Nanobody variants against a DUF4180 domain protein

An arginine on a helix of the target, flanked by tyrosines of the binder, is the most distinctive residue of this site. The target is a DUF4180 domain-containing protein from Cytophagales, and the binder is a nanobody. Every structure and binding outcome here is computed, and none comes from measurement.

Target sequence: MNHSLHNINGQVIAELHANGTIIRDAQQFLEIMMNLPADKMVIHQACIDESFFDLRSGLAGEILQKVVNYSRQLGIVGDFSSYESKSLRDFIRESNKSNTVVFVSTLGDALKRLSA

Starting nanobody: EVQLVESGGGVVQPGGSLRLSCAASGFTFSSNYMYWYRQAAGIERELIASIGTDGDTYYVKSVKGRFTISRDNSENTMYLQMNSLRAEDTGLYYCATFAFNRRFFILKIHWGQGTLVTVSS

Structure prediction before any mutation:
């Protein structure tokens, strides 16, 4: 699994690197998460299937459940400002209330939220 | 506390019908997507249908045209009308939603306990 490690205030955060979409279901996500050498991970929006951002698919909730169940943290870096679905925007806002799964626009912000 | 309680499961012959209900509490029902999942023996839980806040619906191919998901926001209840039932529809049926859990301060999926549907000749 291609990744970079970031050490922020003594905390190790793994940044996943991928060419295109490699996460298409929650089991694939779990396998990737468990193979990274850190409890905190960052992925970029392009790594995850578009259905994650369509709440009808259930994928977002399934992935969040894996993160919670395994006591991990996840940062998703991307541009979420263009989504028109009110339900999706509310989902992202509610998730951002904690540091367990965060949706942010830059790697720097992800690293800051996950090391807080 | 988020609670989801399924009911309406039972034993039915192939070609028969059942109507499942999911009574919901502990969150703003009308503002949340609602989901039906099913789990056959030896298989992972799978999404079969979903319904959004505007009444927009989604169905997997194996149930489309036979199952109808609906919701009654005044009763905080979601339904699944299952027609033309087949042996392959046998399993535990779960309702689910994504809701913020204020005790643990996290957004998570919440599941009901499941209601059993058995389709047998």
């Amino acid at each position: 699994m291609n990744h970079s490690l970031h050490n922020i205030n003594g905390q190790v955060i793994a940044e996943l690197h991928a060419n295109g979409t490699i996460i298409r279901d929650a089991q694939q996500f779990l396998e990737i998460m468990m193979n990274l050498p850190a409890d905190k991970m960052v992925i970029h929006q392009a790594c995850i299937d578009e259905s994650f951002f369509d709440l009808r698919s259930g994928l977002a909730g399934e992935i969040l459940q894996k993160v919670v169940n395994y006591s991990r943290q996840l940062g998703i870096v991307g541009d979420f400002s263009s989504y028109e679905s009110k339900s999706l925007r509310d989902f992202i806002r509610e998730s951002n209330k904690s540091n367990t799964v965060v949706f942010v626009s830059t790697l720097g912000d992800a690293l800051k939220r996950l090391s807080a | 506390e988020v609670q989801l309680v399924e009911s309406g499961g039972g034993v039915v012959q192939p070609g028969g019908s059942l109507r499942l209900s999911c009574a919901a509490s502990g969150f703003t029902f009308s503002s949340n997507y609602m989901y039906w999942y099913r789990q056959a023996a030896g298989i992972e839980r799978e999404l079969i249908a979903s319904i959004g806040t505007d009444g927009d619906t989604y169905y997997v191919k194996s149930v489309k045209g036979r199952f109808t998901i609906s919701r009654d926001n005044s009763e905080n209840t979601m339904y699944l009308q299952m027609n033309s039932l087949r042996a392959e529809d046998t399993g535990l049926y779960y309702c689910a939603t994504f809701a913020f859990n204020r005790r643990f301060f996290i957004l998570k999926i919440h599941w009901g306990q499941g209601t059993l549907v058995t389709v047998s000749s």

Numbering runs sequentially along each chain, not by an antibody scheme. Substitutions are always in the binder. Each mutant is built on and compared with the reference, the best design so far, which is initially the starting nanobody.

Mutant 1 combines p.Phe105Lys and p.Ile109Arg in CDR3. Phe105 rests against target Lys97 and Ser98, and Ile109 against target Gln65. The mutant underperforms in silico. It has no reliable pose, so contacts cannot show which new positive charge, if either, is responsible.

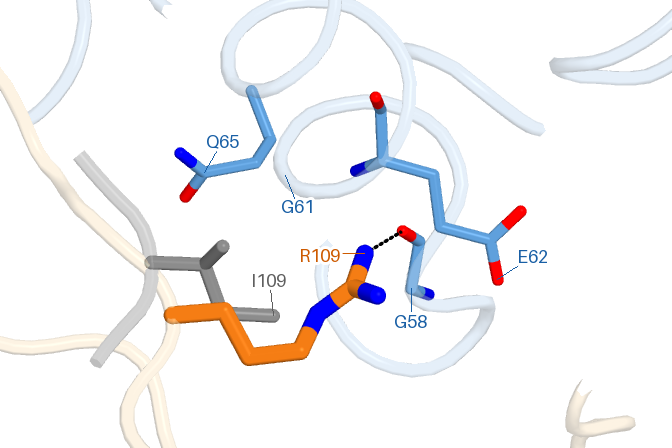
The p.Ile109Arg site, with the old side chain gray, the new one orange, and target Gly61, Glu62 and Gln65 blue. The close-ups each come from a single predicted structure, whose polar contacts are dashed; the description keeps to bonds found in a majority of the models.

Mutant 2 carries p.Ser50Trp and p.Asp56Tyr in CDR2. Ser50 hydrogen-bonds to the backbone of target Arg56, which binder Asp56 only grazes. The predicted effect is negative. The binder's placement becomes uncertain, perhaps because the added rings crowd the arginine.

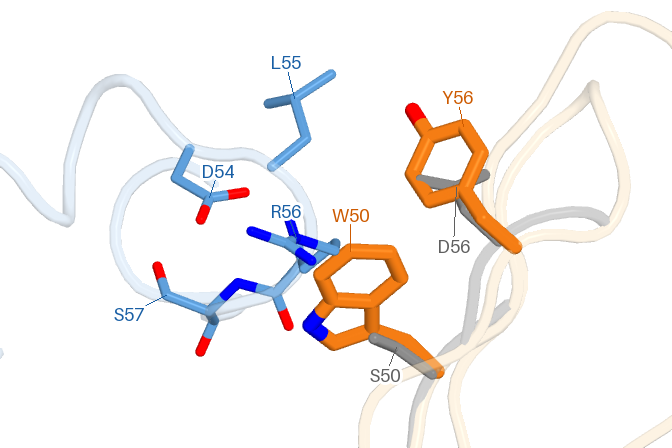
Substitutions p.Ser50Trp and p.Asp56Tyr, overlaid on the reference pose near target Arg56 and Ser57.

Mutant 3 pairs p.Asp56Arg, beside target Arg56, with p.Ile106Leu in CDR3, where isoleucine touches target Val68. The result is a large predicted loss, with no dependable pose. Repulsion between arginines is plausible, but so is a poorer fit of the differently branched leucine.

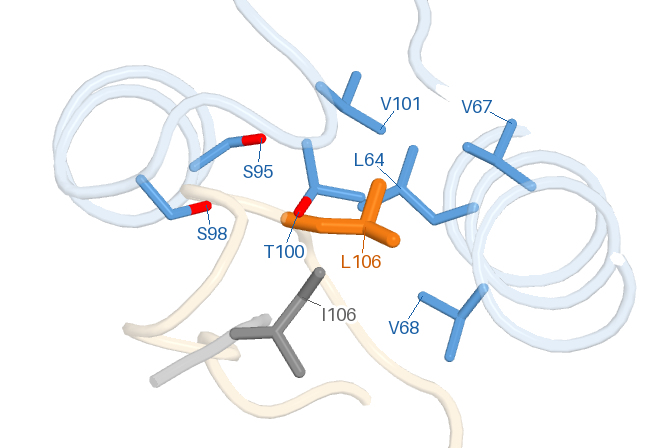
Substitution p.Ile106Leu, overlaid on the reference pose near target Val68 and Thr100.

Mutant 4 combines p.Phe104Leu and p.Phe105Lys in CDR3. Phe104 has no consistent partner, while Phe105 lies against target Lys97 and Ser98. The modelled interface improves, and both substitutions enter the reference. Leu104 also lacks a steady contact, Lys105 just brushes target Ser98, and framework Trp111 now rests against target Gln65, its hydrogen-bond partner. These small changes do not clearly explain the gain, though they suggest that Arg109 was the liability in mutant 1.

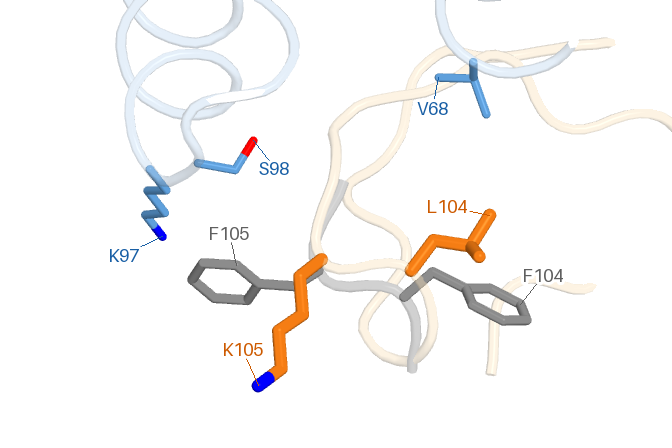
Substitutions p.Phe104Leu and p.Phe105Lys with target Val68, Lys97 and Ser98.

Mutant 5 carries p.Phe100Leu and p.Lys105Phe in CDR3, where Phe100 contacts target Lys97 and Lys105 skims target Ser98. It is expected to reduce affinity. Leu100 meets target Glu94, and Phe105 touches target Lys97 and forms a backbone hydrogen bond with Ser98. Binder Ile109 gains a backbone hydrogen bond to target Gln65, but Trp111 loses hold of that glutamine and Leu107 leaves target Ser95. The loop may be gaining contacts at the expense of more useful ones.

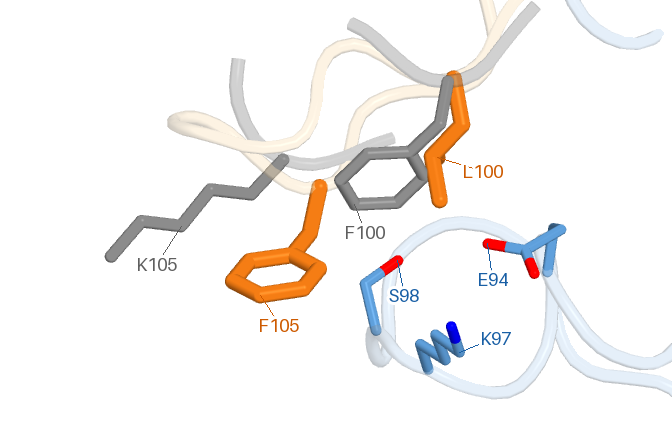
Substitutions p.Phe100Leu and p.Lys105Phe with target Glu94, Lys97 and Ser98.

Mutant 6 alters CDR1 with p.Tyr33Ile and p.Tyr35Lys. Tyr33 lies against target Leu55, Arg56 and Ser87, while Tyr35 touches target Leu55 and Gly58 and hydrogen-bonds to the Leu55 backbone. The modelled interface deteriorates sharply, leaving no reliable pose. Lost aromatic packing is a likely cause, although the two changes cannot be separated.

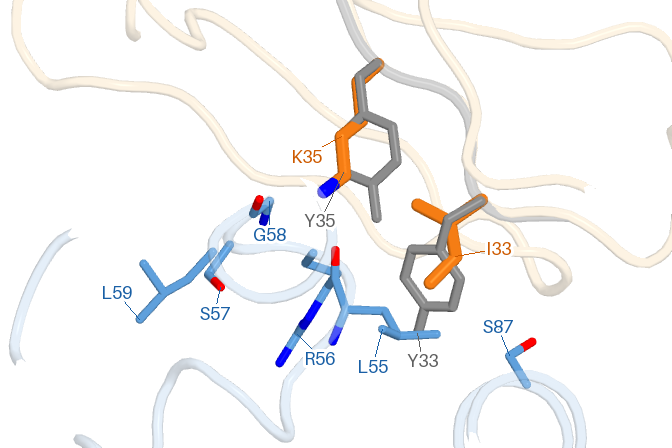
Substitutions p.Tyr33Ile and p.Tyr35Lys, overlaid on the reference pose near target Leu55, Arg56 and Ser87.

Mutant 7 has only p.Tyr35Glu, replacing the same partner of the target Leu55 backbone. The predicted effect is strongly negative, and the pose is uncertain. Tyr35 therefore matters in its own right: glutamate probably cannot match its reach and puts a charge where the ring sat.

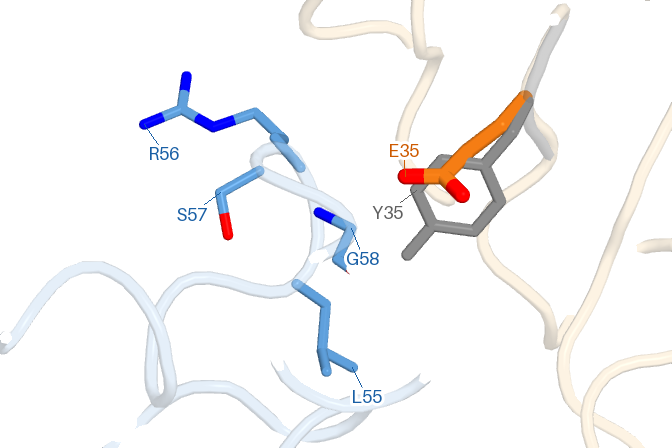
Substitution p.Tyr35Glu, overlaid on the reference pose near target Leu55 and Gly58.

Mutant 8 joins p.Lys105Phe, at the fringe of target Ser98, with p.Ile109Lys, where isoleucine leans on target Gln65. It underperforms by a wide margin in silico and cannot be placed with confidence. Together with mutant 1, this hints that a long cationic side chain suits binder position 109 poorly, though neither isolates it.

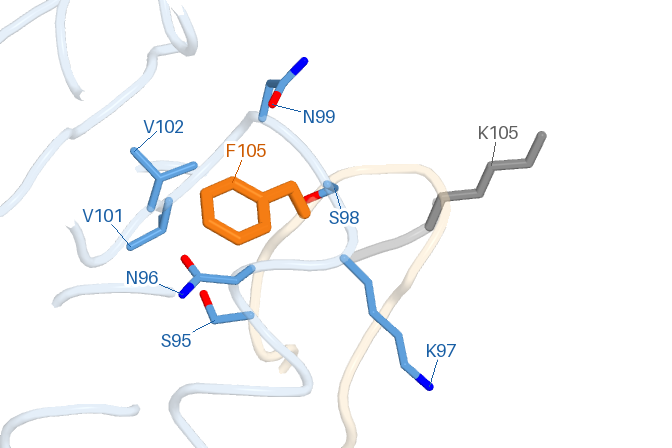
Substitution p.Lys105Phe, overlaid on the reference pose near target Lys97 and Ser98.

Mutant 9 carries p.Lys108Tyr and p.Ile109Phe in CDR3. Lys108 has no stable contact, and Ile109 touches target Gln65. The predicted gain is large, and this becomes the reference. Tyr108 lies along target Gln65, Val68 and Asn69, hydrogen-bonding to the asparagine, while Phe109 covers target Gly61 and Glu62. Broader coverage of this helix probably explains the gain, which belongs to the pair.

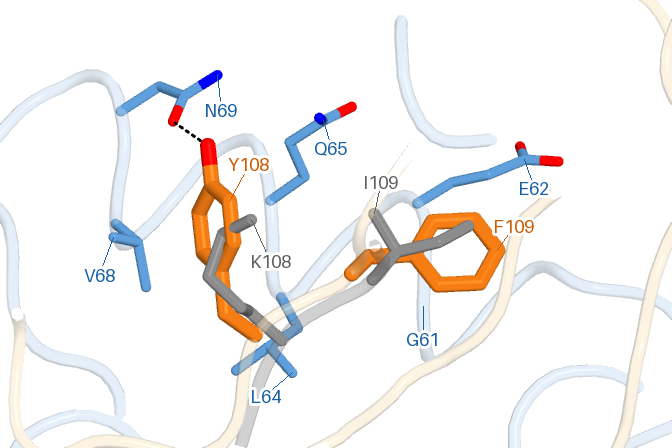
Substitutions p.Lys108Tyr and p.Ile109Phe with target Gly61, Glu62, Gln65, Val68 and Asn69.

Mutant 10 combines p.Ser50Gln and p.Ile106Leu. Ser50 bonds to the target Arg56 backbone, and Ile106 now contacts target Val68 and Thr100. Affinity is expected to fall substantially, and no trustworthy pose emerges. Glutamine may be too long for the serine's space, but Leu106, shared with mutant 3, could also contribute.

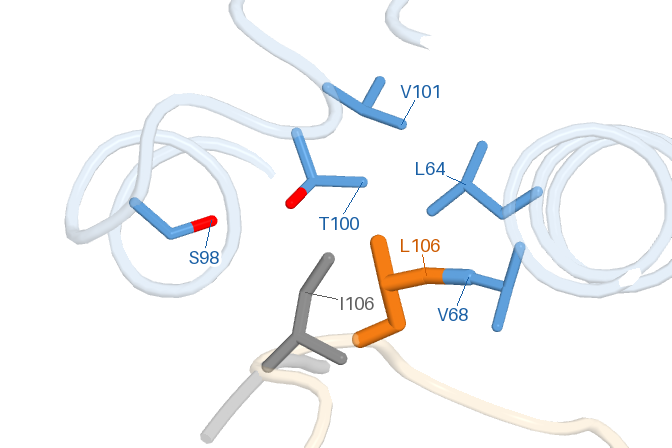
Substitution p.Ile106Leu with target Leu64, Val68 and Thr100.

Mutant 11 is p.Phe109Asn, replacing the ring over target Gly61 and Glu62. It outperforms the reference in silico and takes its place. Asn109 stays against target Gly61 and hydrogen-bonds to its backbone. Binder Leu104 reaches target Val68, while Tyr35, Leu107 and Trp111 lose packing against target Leu55, Leu64 and Gln65, respectively. Glycine leaves its backbone accessible, which likely suits a short amide.

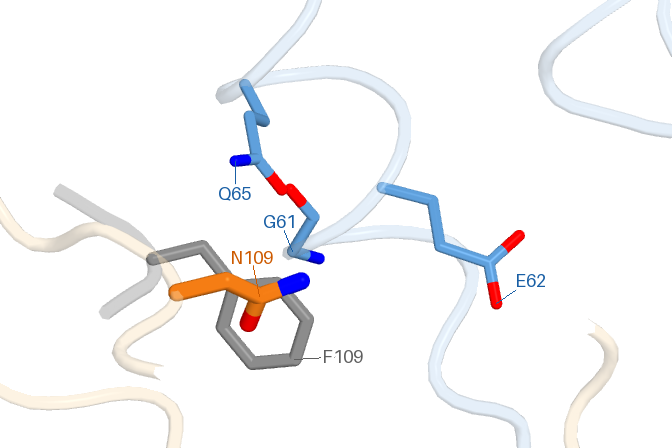
Substitution p.Phe109Asn with target Gly61, Glu62 and Gln65.

Mutant 12 pairs p.Ile106Phe with p.Tyr108Pro. Ile106 touches target Val68 and Thr100, and Tyr108 spans target Gln65, Val68 and Asn69. The modelled interface deteriorates markedly. Phe106 reaches target Leu64, Gln65, Val68 and Phe91, but Pro108 scarcely meets Gln65 and the bond to Asn69 is gone. Other CDR3 contacts shift too, suggesting that the larger ring or the rigid proline reshapes the loop.

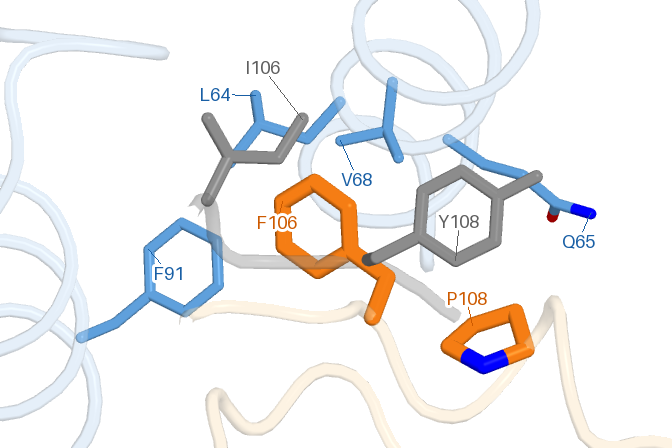
Substitutions p.Ile106Phe and p.Tyr108Pro near target Gln65, Val68 and Phe91, with the reference overlaid on the new pose.

Mutant 13 carries p.Tyr35Trp and p.Lys105Arg. Tyr35 bonds to the target Leu55 backbone and touches Gly58, whereas Lys105 hardly reaches target Ser98. A large predicted loss follows, without a credible pose. Tryptophan is the likelier cause, being bulkier and lacking the hydroxyl, but it is not tested alone.

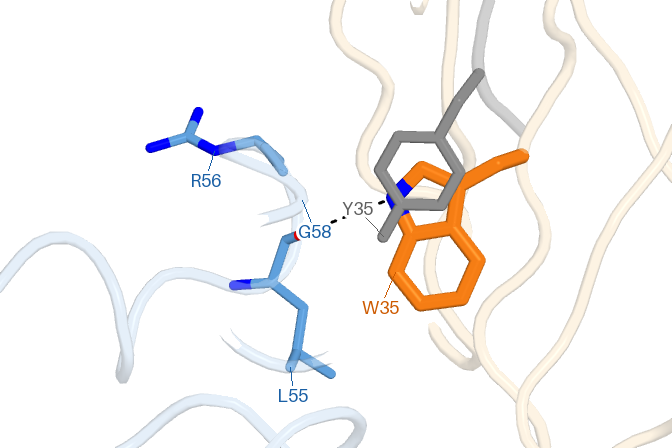
Substitution p.Tyr35Trp with target Leu55, Arg56 and Gly58.

Mutant 14 is p.Tyr108Leu, where tyrosine rests on target Gln65 and Val68 and bonds to Asn69. The predicted effect is about neutral, and the reference keeps Tyr108. Leu108 contacts target Leu64, Gln65 and Val68, while the hydrogen bonds from binder positions 108, 109 and 111 disappear. Hydrophobic coverage here may matter more than the bond to the asparagine.

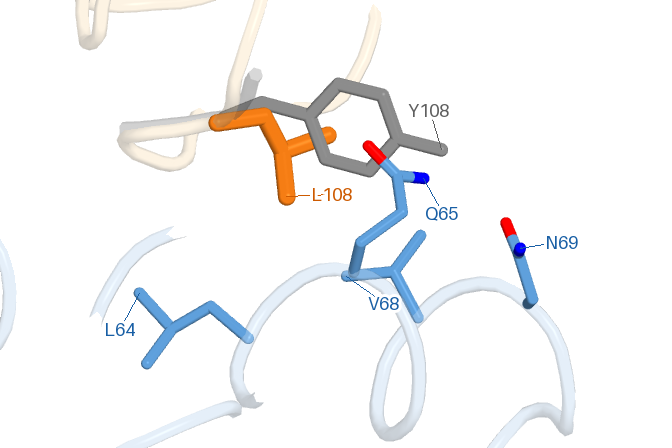
Substitution p.Tyr108Leu with target Leu64, Gln65, Val68 and Asn69.

Mutant 15 is p.Arg102Phe, at a CDR3 position with no persistent target contact. It is expected to reduce affinity greatly. Phe102 meets target Glu94 and Lys97, and binder Leu107 and Asn109 add packing, but Phe98 loses target Leu55 and Leu64, and Leu104 loses Val68. The new ring may draw the loop away from a better seat.

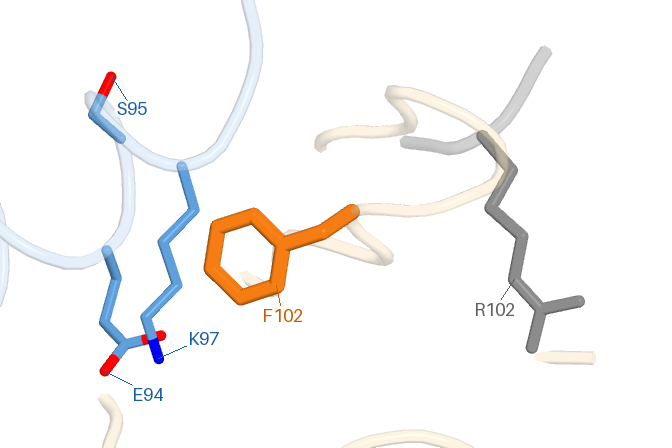
Substitution p.Arg102Phe near target Glu94 and Lys97, with the reference overlaid on the new pose.

Mutant 16, p.Tyr35Gly, changes the residue that engages the target Leu55 backbone and Gly58. In silico it underperforms severely, with no settled pose. Glycine adds neither charge nor bulk, so losing the tyrosine's ring and hydroxyl seems sufficient, although extra flexibility may contribute.

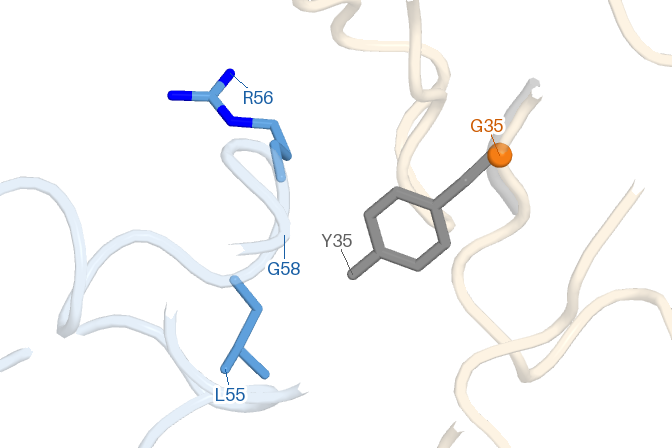
Substitution p.Tyr35Gly with target Leu55, Arg56 and Gly58.

Mutant 17 is p.Ser50Tyr, where serine sits against target Arg56 and bonds to its backbone. The predicted loss is large, and the binder's placement is unresolved. Every larger residue tried here accompanies a loss, and this isolated case supports the inference that space is tight.

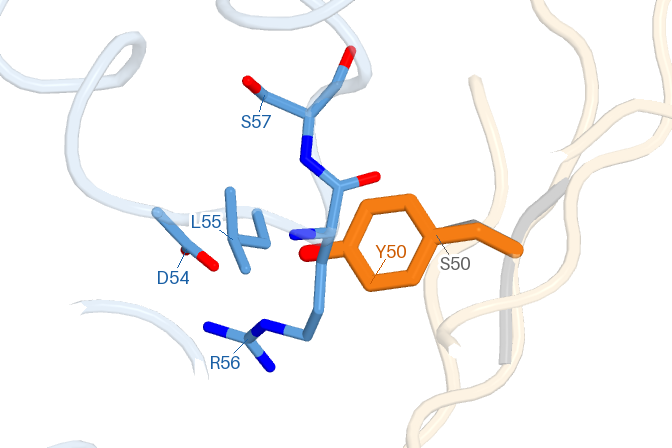
Substitution p.Ser50Tyr, overlaid on the reference pose near target Arg56 and Ser57.

Mutant 18 combines p.Phe98Tyr and p.Asn109Gln in CDR3. Phe98 nestles among target Leu55, Gly61, Leu64 and Phe91, and Asn109 bonds to the Gly61 backbone. The predicted effect is strongly negative. Despite some added packing elsewhere, Tyr98 loses target Leu64, and Gln109 touches Gly61 without the hydrogen bond. A hydroxyl in a nonpolar pocket, an overlong amide, or both could be responsible.

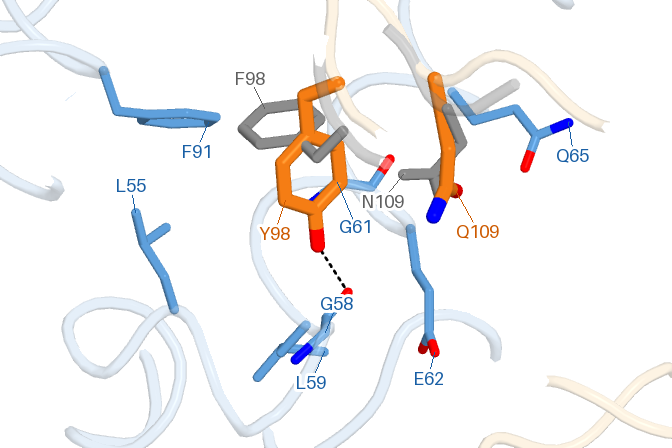
Substitutions p.Phe98Tyr and p.Asn109Gln with target Leu55, Gly61 and Phe91.

The best design of the series is mutant 11, which differs from the start by p.Phe104Leu, p.Phe105Lys, p.Lys108Tyr and p.Ile109Asn. It far outperforms the start in silico, and its interface is predicted with confidence.

Final nanobody: EVQLVESGGGVVQPGGSLRLSCAASGFTFSSNYMYWYRQAAGIERELIASIGTDGDTYYVKSVKGRFTISRDNSENTMYLQMNSLRAEDTGLYYCATFAFNRRLKILYNHWGQGTLVTVSS

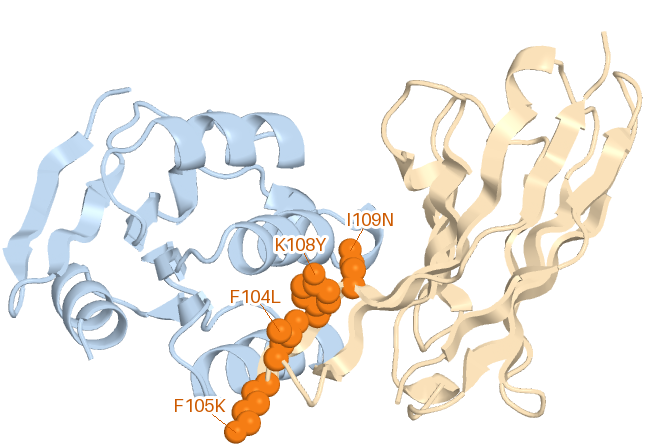
The whole final complex, with the target pale blue, the binder pale orange and side chains that differ from the start as orange spheres.

Around target Leu55 and Arg56, the predictions favor hydrogen bonds to the backbone from a tyrosine at binder position 35 and a small serine at 50. Binder Tyr33 and Tyr58 flank the arginine and Asp56 forms a salt bridge with it, while framework Tyr37 and Trp111 bond to target Glu62 and Gln65. The separate contributions of these supporting residues are untested.

In CDR3, the favored design sets nonpolar Phe98, Ile106 and Leu107 against the surface formed by target Leu55, Leu64, Val68 and Phe91. Tyrosine or leucine serves at position 108, and asparagine at 109 reaches the target Gly61 backbone. The predictions argue against replacing Tyr35, enlarging Ser50 or putting phenylalanine at 102 and, less certainly, against positive charge at 109, proline at 108 or changes to Phe98 and Ile106. A new contact is no guarantee of a predicted gain, so each is best weighed against what the rest of the loop gives up.